Scientist: The target is an organic solvent tolerance-like N-terminal domain-containing protein from Thermodesulfobacteriota: MNSLFAKEININSDKMEVFEDDGLAVFTGKVFAQTKDIKLWADKLYVYYIKGEAKRDIQRIVAIGGVKIEREKWKAVAGKATYFKGEEKLILEENPKVWHEKNLVEGDLITIYFNEDRSEVFSRSGGRVRVKIYEK

The starting design is a 63-residue minibinder: QPVAGYLLFVPTGSDAPEAEALLAEYKRKVEEEGLTPEEKEAYFKKLTKLAMNSPSKNYKIVF

Computed backbone of the complex, before any changes:
């Protein structure tokens, strides 16, 4: 059976615009996006997609402004979040914080590699760079 | 080449029956008949126009 149509993102926002020449959809104003596993809140959401022969595929999703993400046992906040679909990678910027169970992680930039079950934390404030790797 | 995972922007909610019908028709045809690139493009354009004009402010990205 074709499982292609099992992937959906439900979105509520004040406005939606599609700029086909740029491969871009923009959702503006109190954005709430939800999948089966994830809830996301932001002021604005940019969905960049690639057009190719017989296809349109999501390339990356950028959320900006008061970003909050919730998934089962973790949640995150940031001023900006960028998800790269091809790499299954999430980058959090602008005062990012991630809670997993009882642990809080924060820095200047947090990268989550979903396909490697790995995270990196960078801090450039105060002249130091900090990298922290943790289990799921 | 029929490529699974074709991105669509769809208005949702009780005031989007035309979009629901188009999406259901699209899904049935993709599974049962297959669609050419031109046919997929036509569905994309119709659904996107309905989504951008929807008063419900509820949308779905299908891919």
């Amino acid at each position: 059976m074709n499982s292609l149509f099992a992937k959906e993102i439900n979105i509520n926002s004040d406005k939606m615009e599609v700029f086909e020449d740029d491969g871009l959809a923009v959702f503006t104003g109190k954005v709430f996006a939800q999948t089966k596993d994830i809830k996301l809140w932001a002021d604005k959401l940019y969905v960049y997609y690639i057009k190719g022969e017989a296809k349109r595929d999501i390339q990356r999703i950028v959320a900006i402004g008061g970003v909050k993400i919730e998934r089962e046992k973790w949640k995150a906040v940031a001023g900006k979040a960028t998800y790269f679909k091809g790499e299954e990678k999430l980058i959090l910027e602008e005062n990012p914080k991630v809670w997993h169970e009882k642990n809080l992680v924060e820095g200047d930039l947090i990268t989550i590699y979903f396909n490697e079950d790995r995270s990196e934390v960078f801090s450039r404030s105060g002249g130091r760079v900090r990298v922290k790797i943790y289990e799921k | 080449q029929p490529v699974a995972g074709y991105l669509l922007f769809v208005p949702t909610g009780s005031d989007a029956p035309e979009a629901e019908a188009l999406l259901a028709e699209y899904k049935r045809k993709v599974e049962e008949e297959g669609l050419t690139p031109e046919e997929k493009e036509a569905y994309f354009k119709k659904l996107t126009k309905l989504a951008m004009n929807s008063p419900s402010k509820n949308y779905k990205i299908v891919f």

Where does it sit?

Colleague: Its second strand pairs with the target's backbone around I9 and I11. Binder F9, Y59 and I61 cover a largely hydrophobic sheet face that includes target M16, V18, F27 and Y49. The binder's second helix runs past target V18, E20 and R56, and an early binder loop meets target A54 to R56. All structures and binding outcomes here are predictions from a modelled interface, not measurements.

Scientist: Each trial builds on the best design so far, the parent. We begin with M52Q, in the second helix, where methionine rests on target V18. How does the swap alter the interaction?

Colleague: The predicted interaction is enhanced, and this becomes the parent. Glutamine still touches target V18, reaches E17 and hydrogen-bonds to the V18 backbone. Its amide probably suits an exposed strand edge.

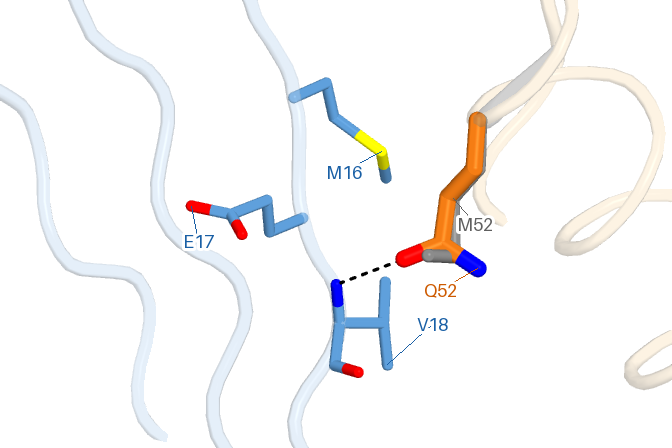
Binder M52Q beside target M16, E17 and V18, with the old side chain gray, the new one orange and target residues blue. Dashes in these pictures mark polar contacts in a single prediction; some don't hold up in repeat predictions, and the text doesn't count them.

Scientist: Binder Y6 lies along the target's A54, K55 and R56, hydrogen-bonding to R56. Does Y6W hurt binding?

Colleague: No, predicted binding is essentially unchanged, and the parent stays. Tryptophan covers the same residues without the hydrogen bond, suggesting that bond is dispensable.

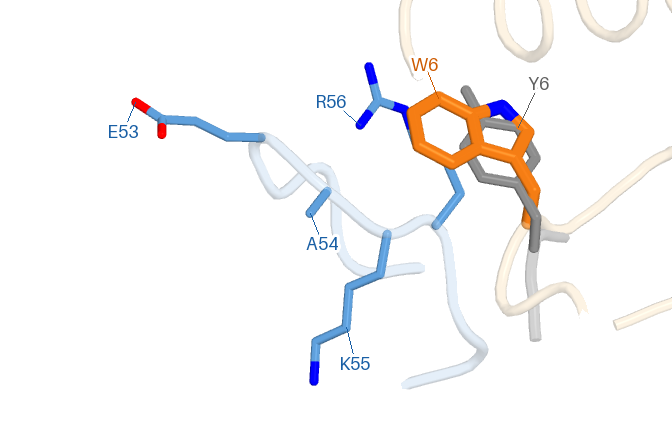
Binder Y6W beside target E53 through R56.

Scientist: Binder Q52 touches target E17 and V18. Is Q52E likely to gain or lose affinity?

Colleague: Likely neither, by the prediction, so Q52 stays. Glutamate loses some packing but keeps a hydrogen bond to the target's V18 backbone, which may be what counts.

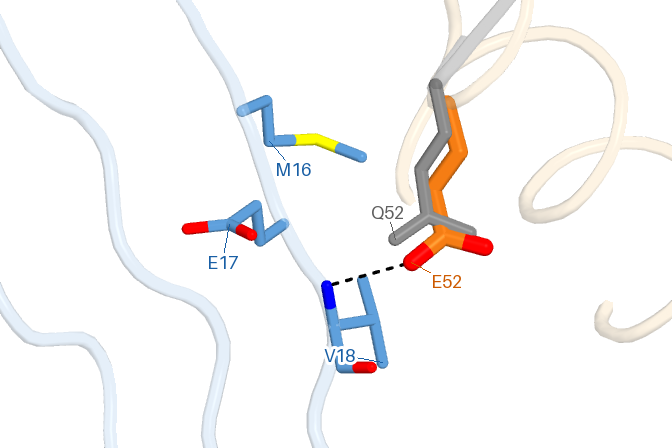
Binder Q52E with target M16, E17 and V18.

Scientist: Now Q52I, N58W and F63Q together. Q52 bonds to target V18, and N58 to target N12, while terminal F63 lies against target K7, I9, I58 and K85. What happens to the interaction?

Colleague: It is predicted to weaken. I52 loses the hydrogen bond, and W58 trades its own for contact with target I11, N12 and F32. Q63 bonds to target A6 and K85 but leaves I9. Any of these losses could contribute.

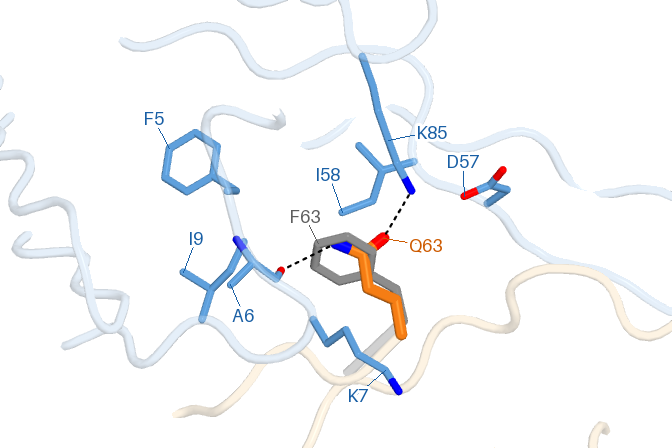
Binder F63Q among target A6, K7, I9, I58 and K85.

Scientist: K60, on the binder's second strand, forms a salt bridge with target E8. Does K60H hurt?

Colleague: Yes, predicted binding falls sharply. Histidine still touches target E8, with a hydrogen bond replacing the salt bridge. That modest change doesn't explain so large a drop.

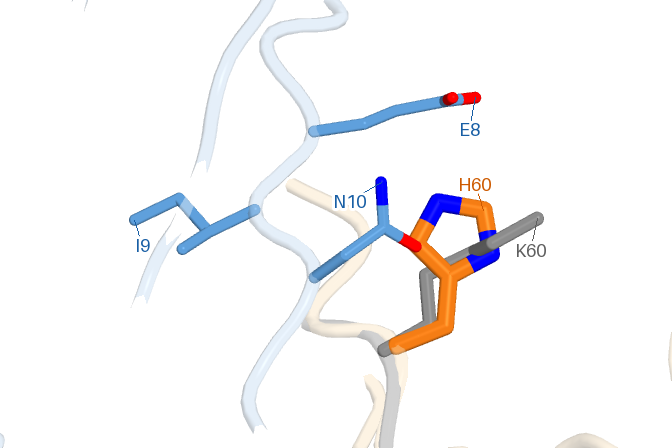
Binder K60H beside target E8, I9 and N10.

Scientist: Take Y6W, Y59D and K60E. Y6 meets target A54 to R56, Y59 covers target M16 and F27, and K60 pairs with target E8. Should affinity rise or fall?

Colleague: It is expected to fall steeply. The binder has no reliable placement, so its contacts can't be read. Plausibly, a carboxylate is costly on the hydrophobic face, and another repels target E8.

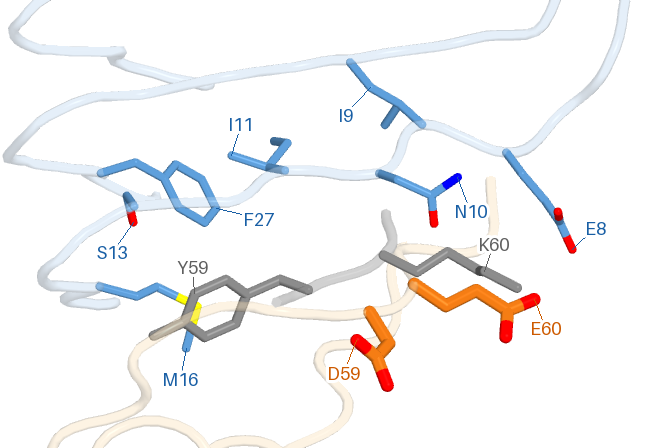
Binder Y59D and K60E with target E8, I11, M16 and F27.

Scientist: E41, in the binder's second helix, bridges to target R56 but sits near the negative target E20. What does E41R do?

Colleague: It leaves the predicted interaction about the same and isn't kept. Arginine now sits near target R56, so it may just exchange one repulsion for another.

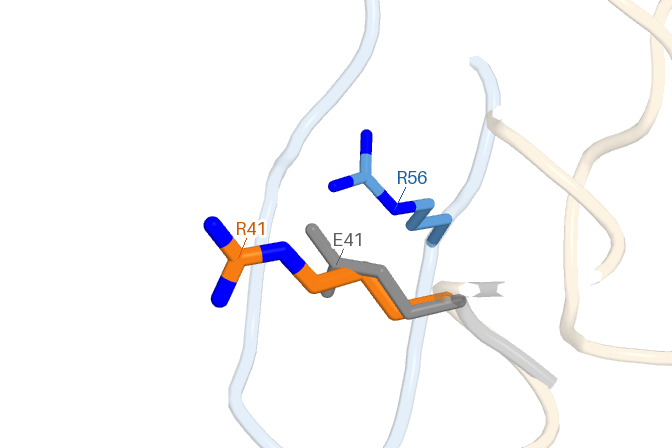
Binder E41R near target R56.

Scientist: Binder V3, in the opening loop, makes no lasting target contact. Does V3W hurt?

Colleague: No, computed binding hardly moves, and the parent stays. Tryptophan doesn't engage the target either, which probably explains it.

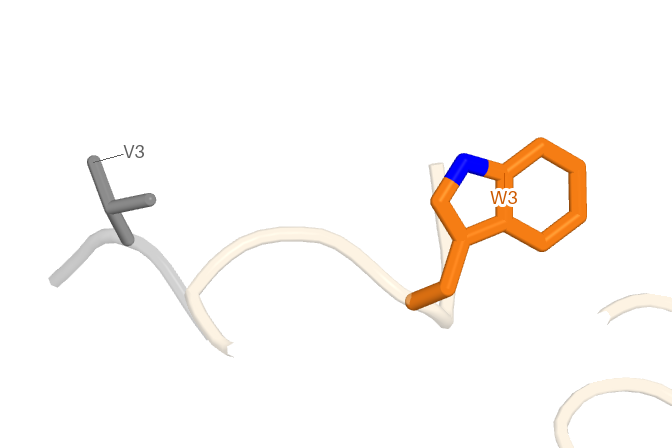
Binder V3W, with the old binder overlaid on the new pose and no target residue close enough to draw.

Scientist: F9, on the binder's first strand, sits among target M16, V18, A25 and Y49. Is F9Y likely to gain or lose affinity?

Colleague: It is predicted to lose a great deal. Tyrosine has the same neighbours, so contacts alone don't explain it. One inference is that its hydroxyl is buried without a partner.

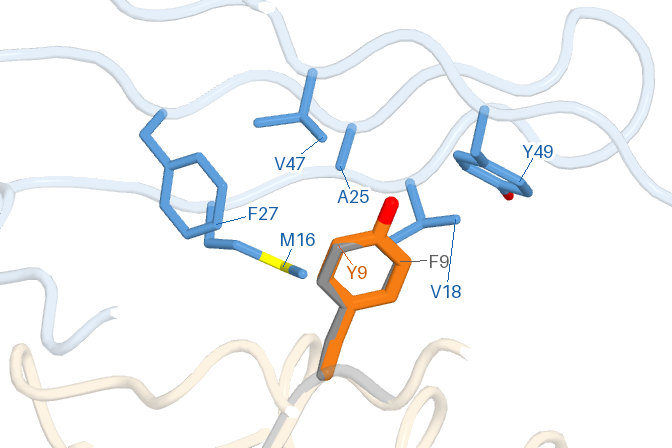
Binder F9Y among target M16, V18, A25, F27, V47 and Y49.

Scientist: Next come F9H, Y59F, I61S and F63W. F9 and Y59 share target M16, I61 touches target I11 and F27, and F63 reaches target I9 and I58. How does the interaction change?

Colleague: The modelled interaction is greatly diminished, with no dependable bound arrangement. Putting polar histidine and serine on the hydrophobic face is a plausible cause, though no swap is isolated.

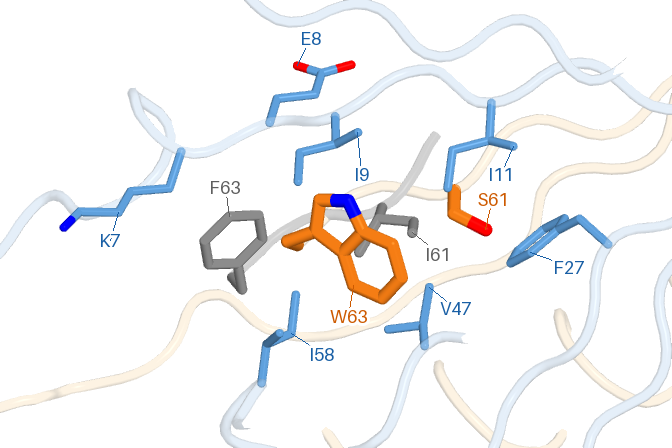
Binder F63W and I61S with target K7, I9, I11, F27 and I58.

Scientist: Consider Y6D, K46M and T48S. Y6 lies along target A54 to R56. In the second helix, K46 has no regular target partner and T48 touches target V18. Do they hurt binding?

Colleague: No, they are predicted to help, and all three enter the parent. D6 forms a salt bridge with target R56 and hydrogen-bonds to its backbone, while binder L7 loses its backbone bond there. M46 stays clear, and S48 only grazes target V18. The new charge pair may drive the gain, but the swaps can't be separated.

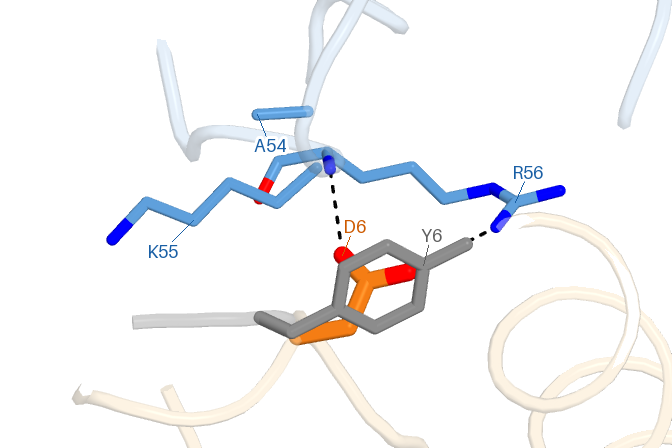
Binder Y6D beside target A54, K55 and R56.

Scientist: Then D6F, K60R and I61L. D6 pairs with target R56, K60 with target E8, and I61 touches target I9, I11 and F27. Is affinity gained or lost?

Colleague: A loss is predicted. R60 keeps its bridge and adds a hydrogen bond to target N10, and L61 also reaches target V47. F6 gives up the polar links to target R56, which may outweigh those additions, though the other swaps could also cost something.

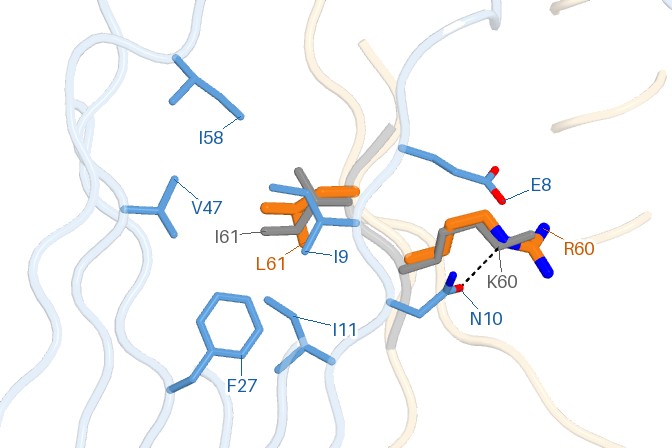
Binder I61L and K60R with target E8 through I11, F27 and V47.

Scientist: F44, in the binder's second helix, nestles against target V18, E20, Y49 and R56. How does F44K alter things?

Colleague: The predicted interaction is much weaker. Lysine bonds to the target's A54 backbone but leaves V18, E20 and Y49, and binder D6 loses its salt bridge. Lost aromatic packing and a positive charge beside target R56 probably both matter.

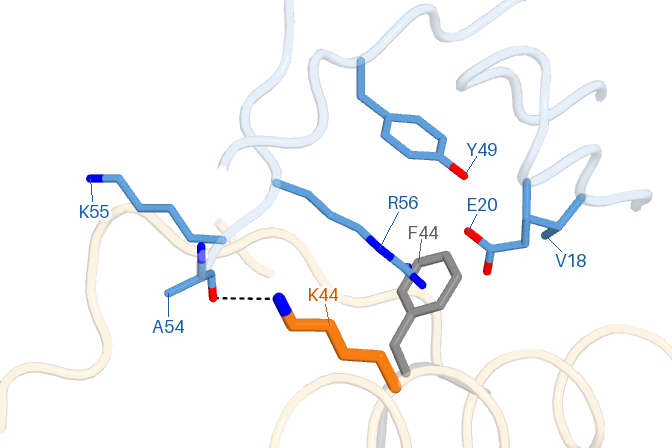
Binder F44K among target V18, E20, Y49, A54 and R56.

Scientist: Now F9W, E41K and F63L. F9 touches target M16, A25, V47 and Y49, E41 bridges to target K51 and R56, and F63 meets target A6, K7, I9, I58 and K85. Does this hurt?

Colleague: Yes, predicted binding suffers badly. W9 reaches more of the sheet, but K41 loses both bridges and L63 keeps only target K7 and I58. Those losses, or crowding by tryptophan, could be responsible.

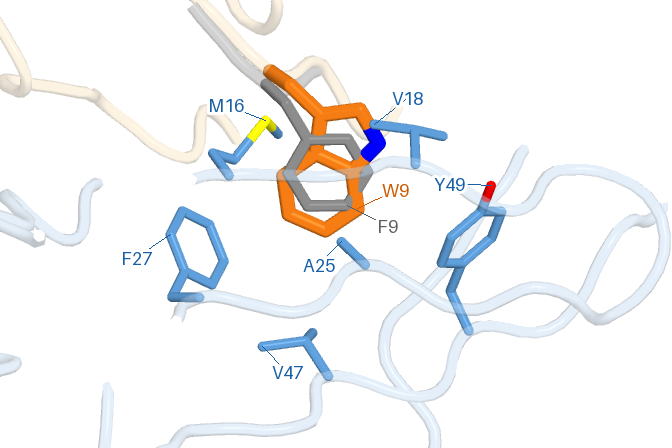
Binder F9W among target M16, V18, A25, F27, V47 and Y49.

Scientist: Take P11A, S14A, E41D and Y59F. P11 and S14 have no stable target contacts, E41 pairs with target K51 and R56, and Y59 covers target I11, M16 and F27. Which way does affinity go?

Colleague: A gain is predicted, and all four join the parent. The alanines stay off the target, and D41 keeps both bridges. F59 holds its backbone bond to target I11 and touches K15, M16 and F27, while binder F9 also reaches target F27. Dropping the hydroxyl may suit this greasy patch, but no single swap can take the credit.

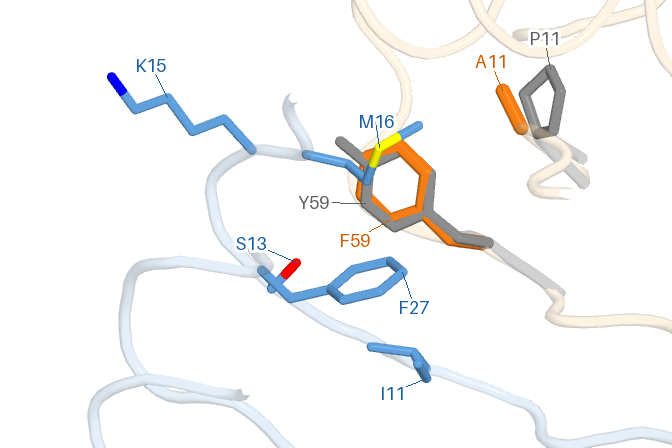
Binder Y59F and P11A with target I11, S13, K15, M16 and F27.

Scientist: A21, in the binder's first helix, is away from the target. Does A21E hurt?

Colleague: No, modelled binding is essentially unchanged, presumably because glutamate also stays clear. The parent keeps A21.

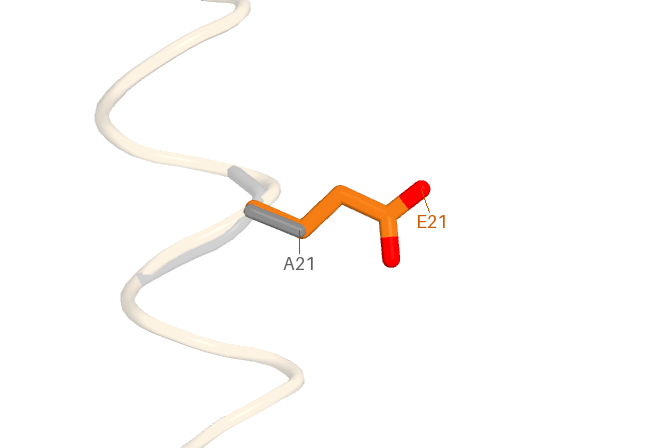
Binder A21E, with no target residue near enough to show.

Scientist: A51, in the binder's second helix, just brushes target M16. Is A51W likely to gain or lose affinity?

Colleague: It is predicted to lose. Tryptophan contacts target M16, E17 and V18, but binder F44 leaves target V18 and Y49, and binder F9 exchanges target F27 for V18. The bulk seems to disturb its neighbours' fit.

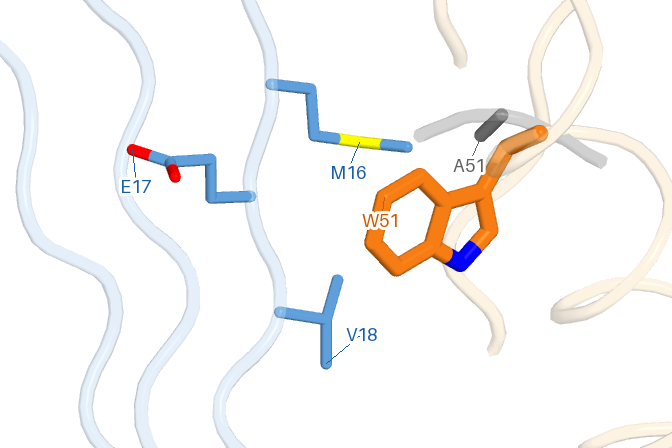
Binder A51W beside target M16, E17 and V18.

Scientist: Binder K60 still pairs with target E8. How does K60A alter the interaction?

Colleague: The predicted interaction is about the same, and the parent stays. Alanine loses the bridge and only skims target I9 and N10. The bridge thus looks dispensable, and the drop with K60H probably reflects something particular to histidine.

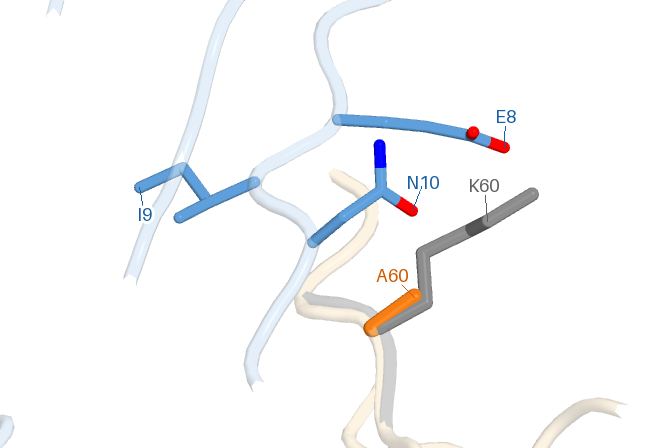
Binder K60A beside target E8, I9 and N10.

Scientist: Which design comes out best?

Colleague: The one carrying Y6D, P11A, S14A, E41D, K46M, T48S, M52Q and Y59F. Its interface is confidently modelled, and it is predicted to bind far better than the start: QPVAGDLLFVATGADAPEAEALLAEYKRKVEEEGLTPEEKDAYFKMLSKLAQNSPSKNFKIVF

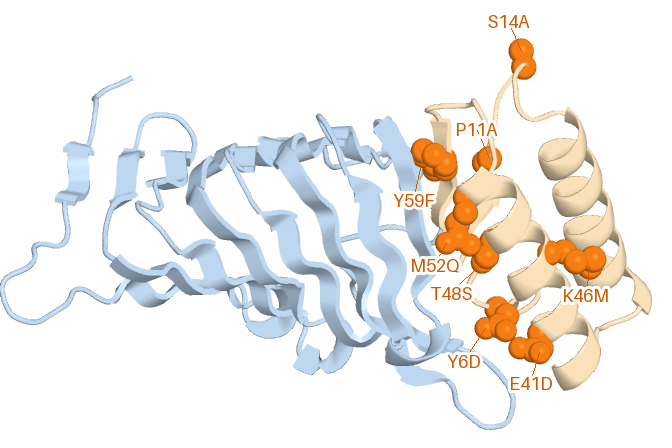
The final complex, with the target pale blue, the binder pale orange and side chains that differ from the start as orange spheres.

Scientist: So what does this target want from a binder?

Colleague: The predictions favor backbone pairing along target K7 to S13, with nonpolar side chains covering the sheet: phenylalanine at binder positions 9, 44, 59 and 63, and isoleucine at 61. The evidence is clearest for F9 and F44, since the others change only in combinations. At the rim, they favor a hydrogen-bonding residue at binder 52, facing the target's V18 backbone. Acids at binder 6 and 41 fit near target K51, K55 and R56, though 41 tolerates arginine and D6 ends up with a backbone hydrogen bond but no salt bridge.

They argue against tyrosine at binder 9, lysine at 44, tryptophan at 51 and histidine at 60, where lysine or alanine serves. More broadly, they favor keeping polar groups off the hydrophobic face and avoiding bulk that adds contacts at its neighbours' expense.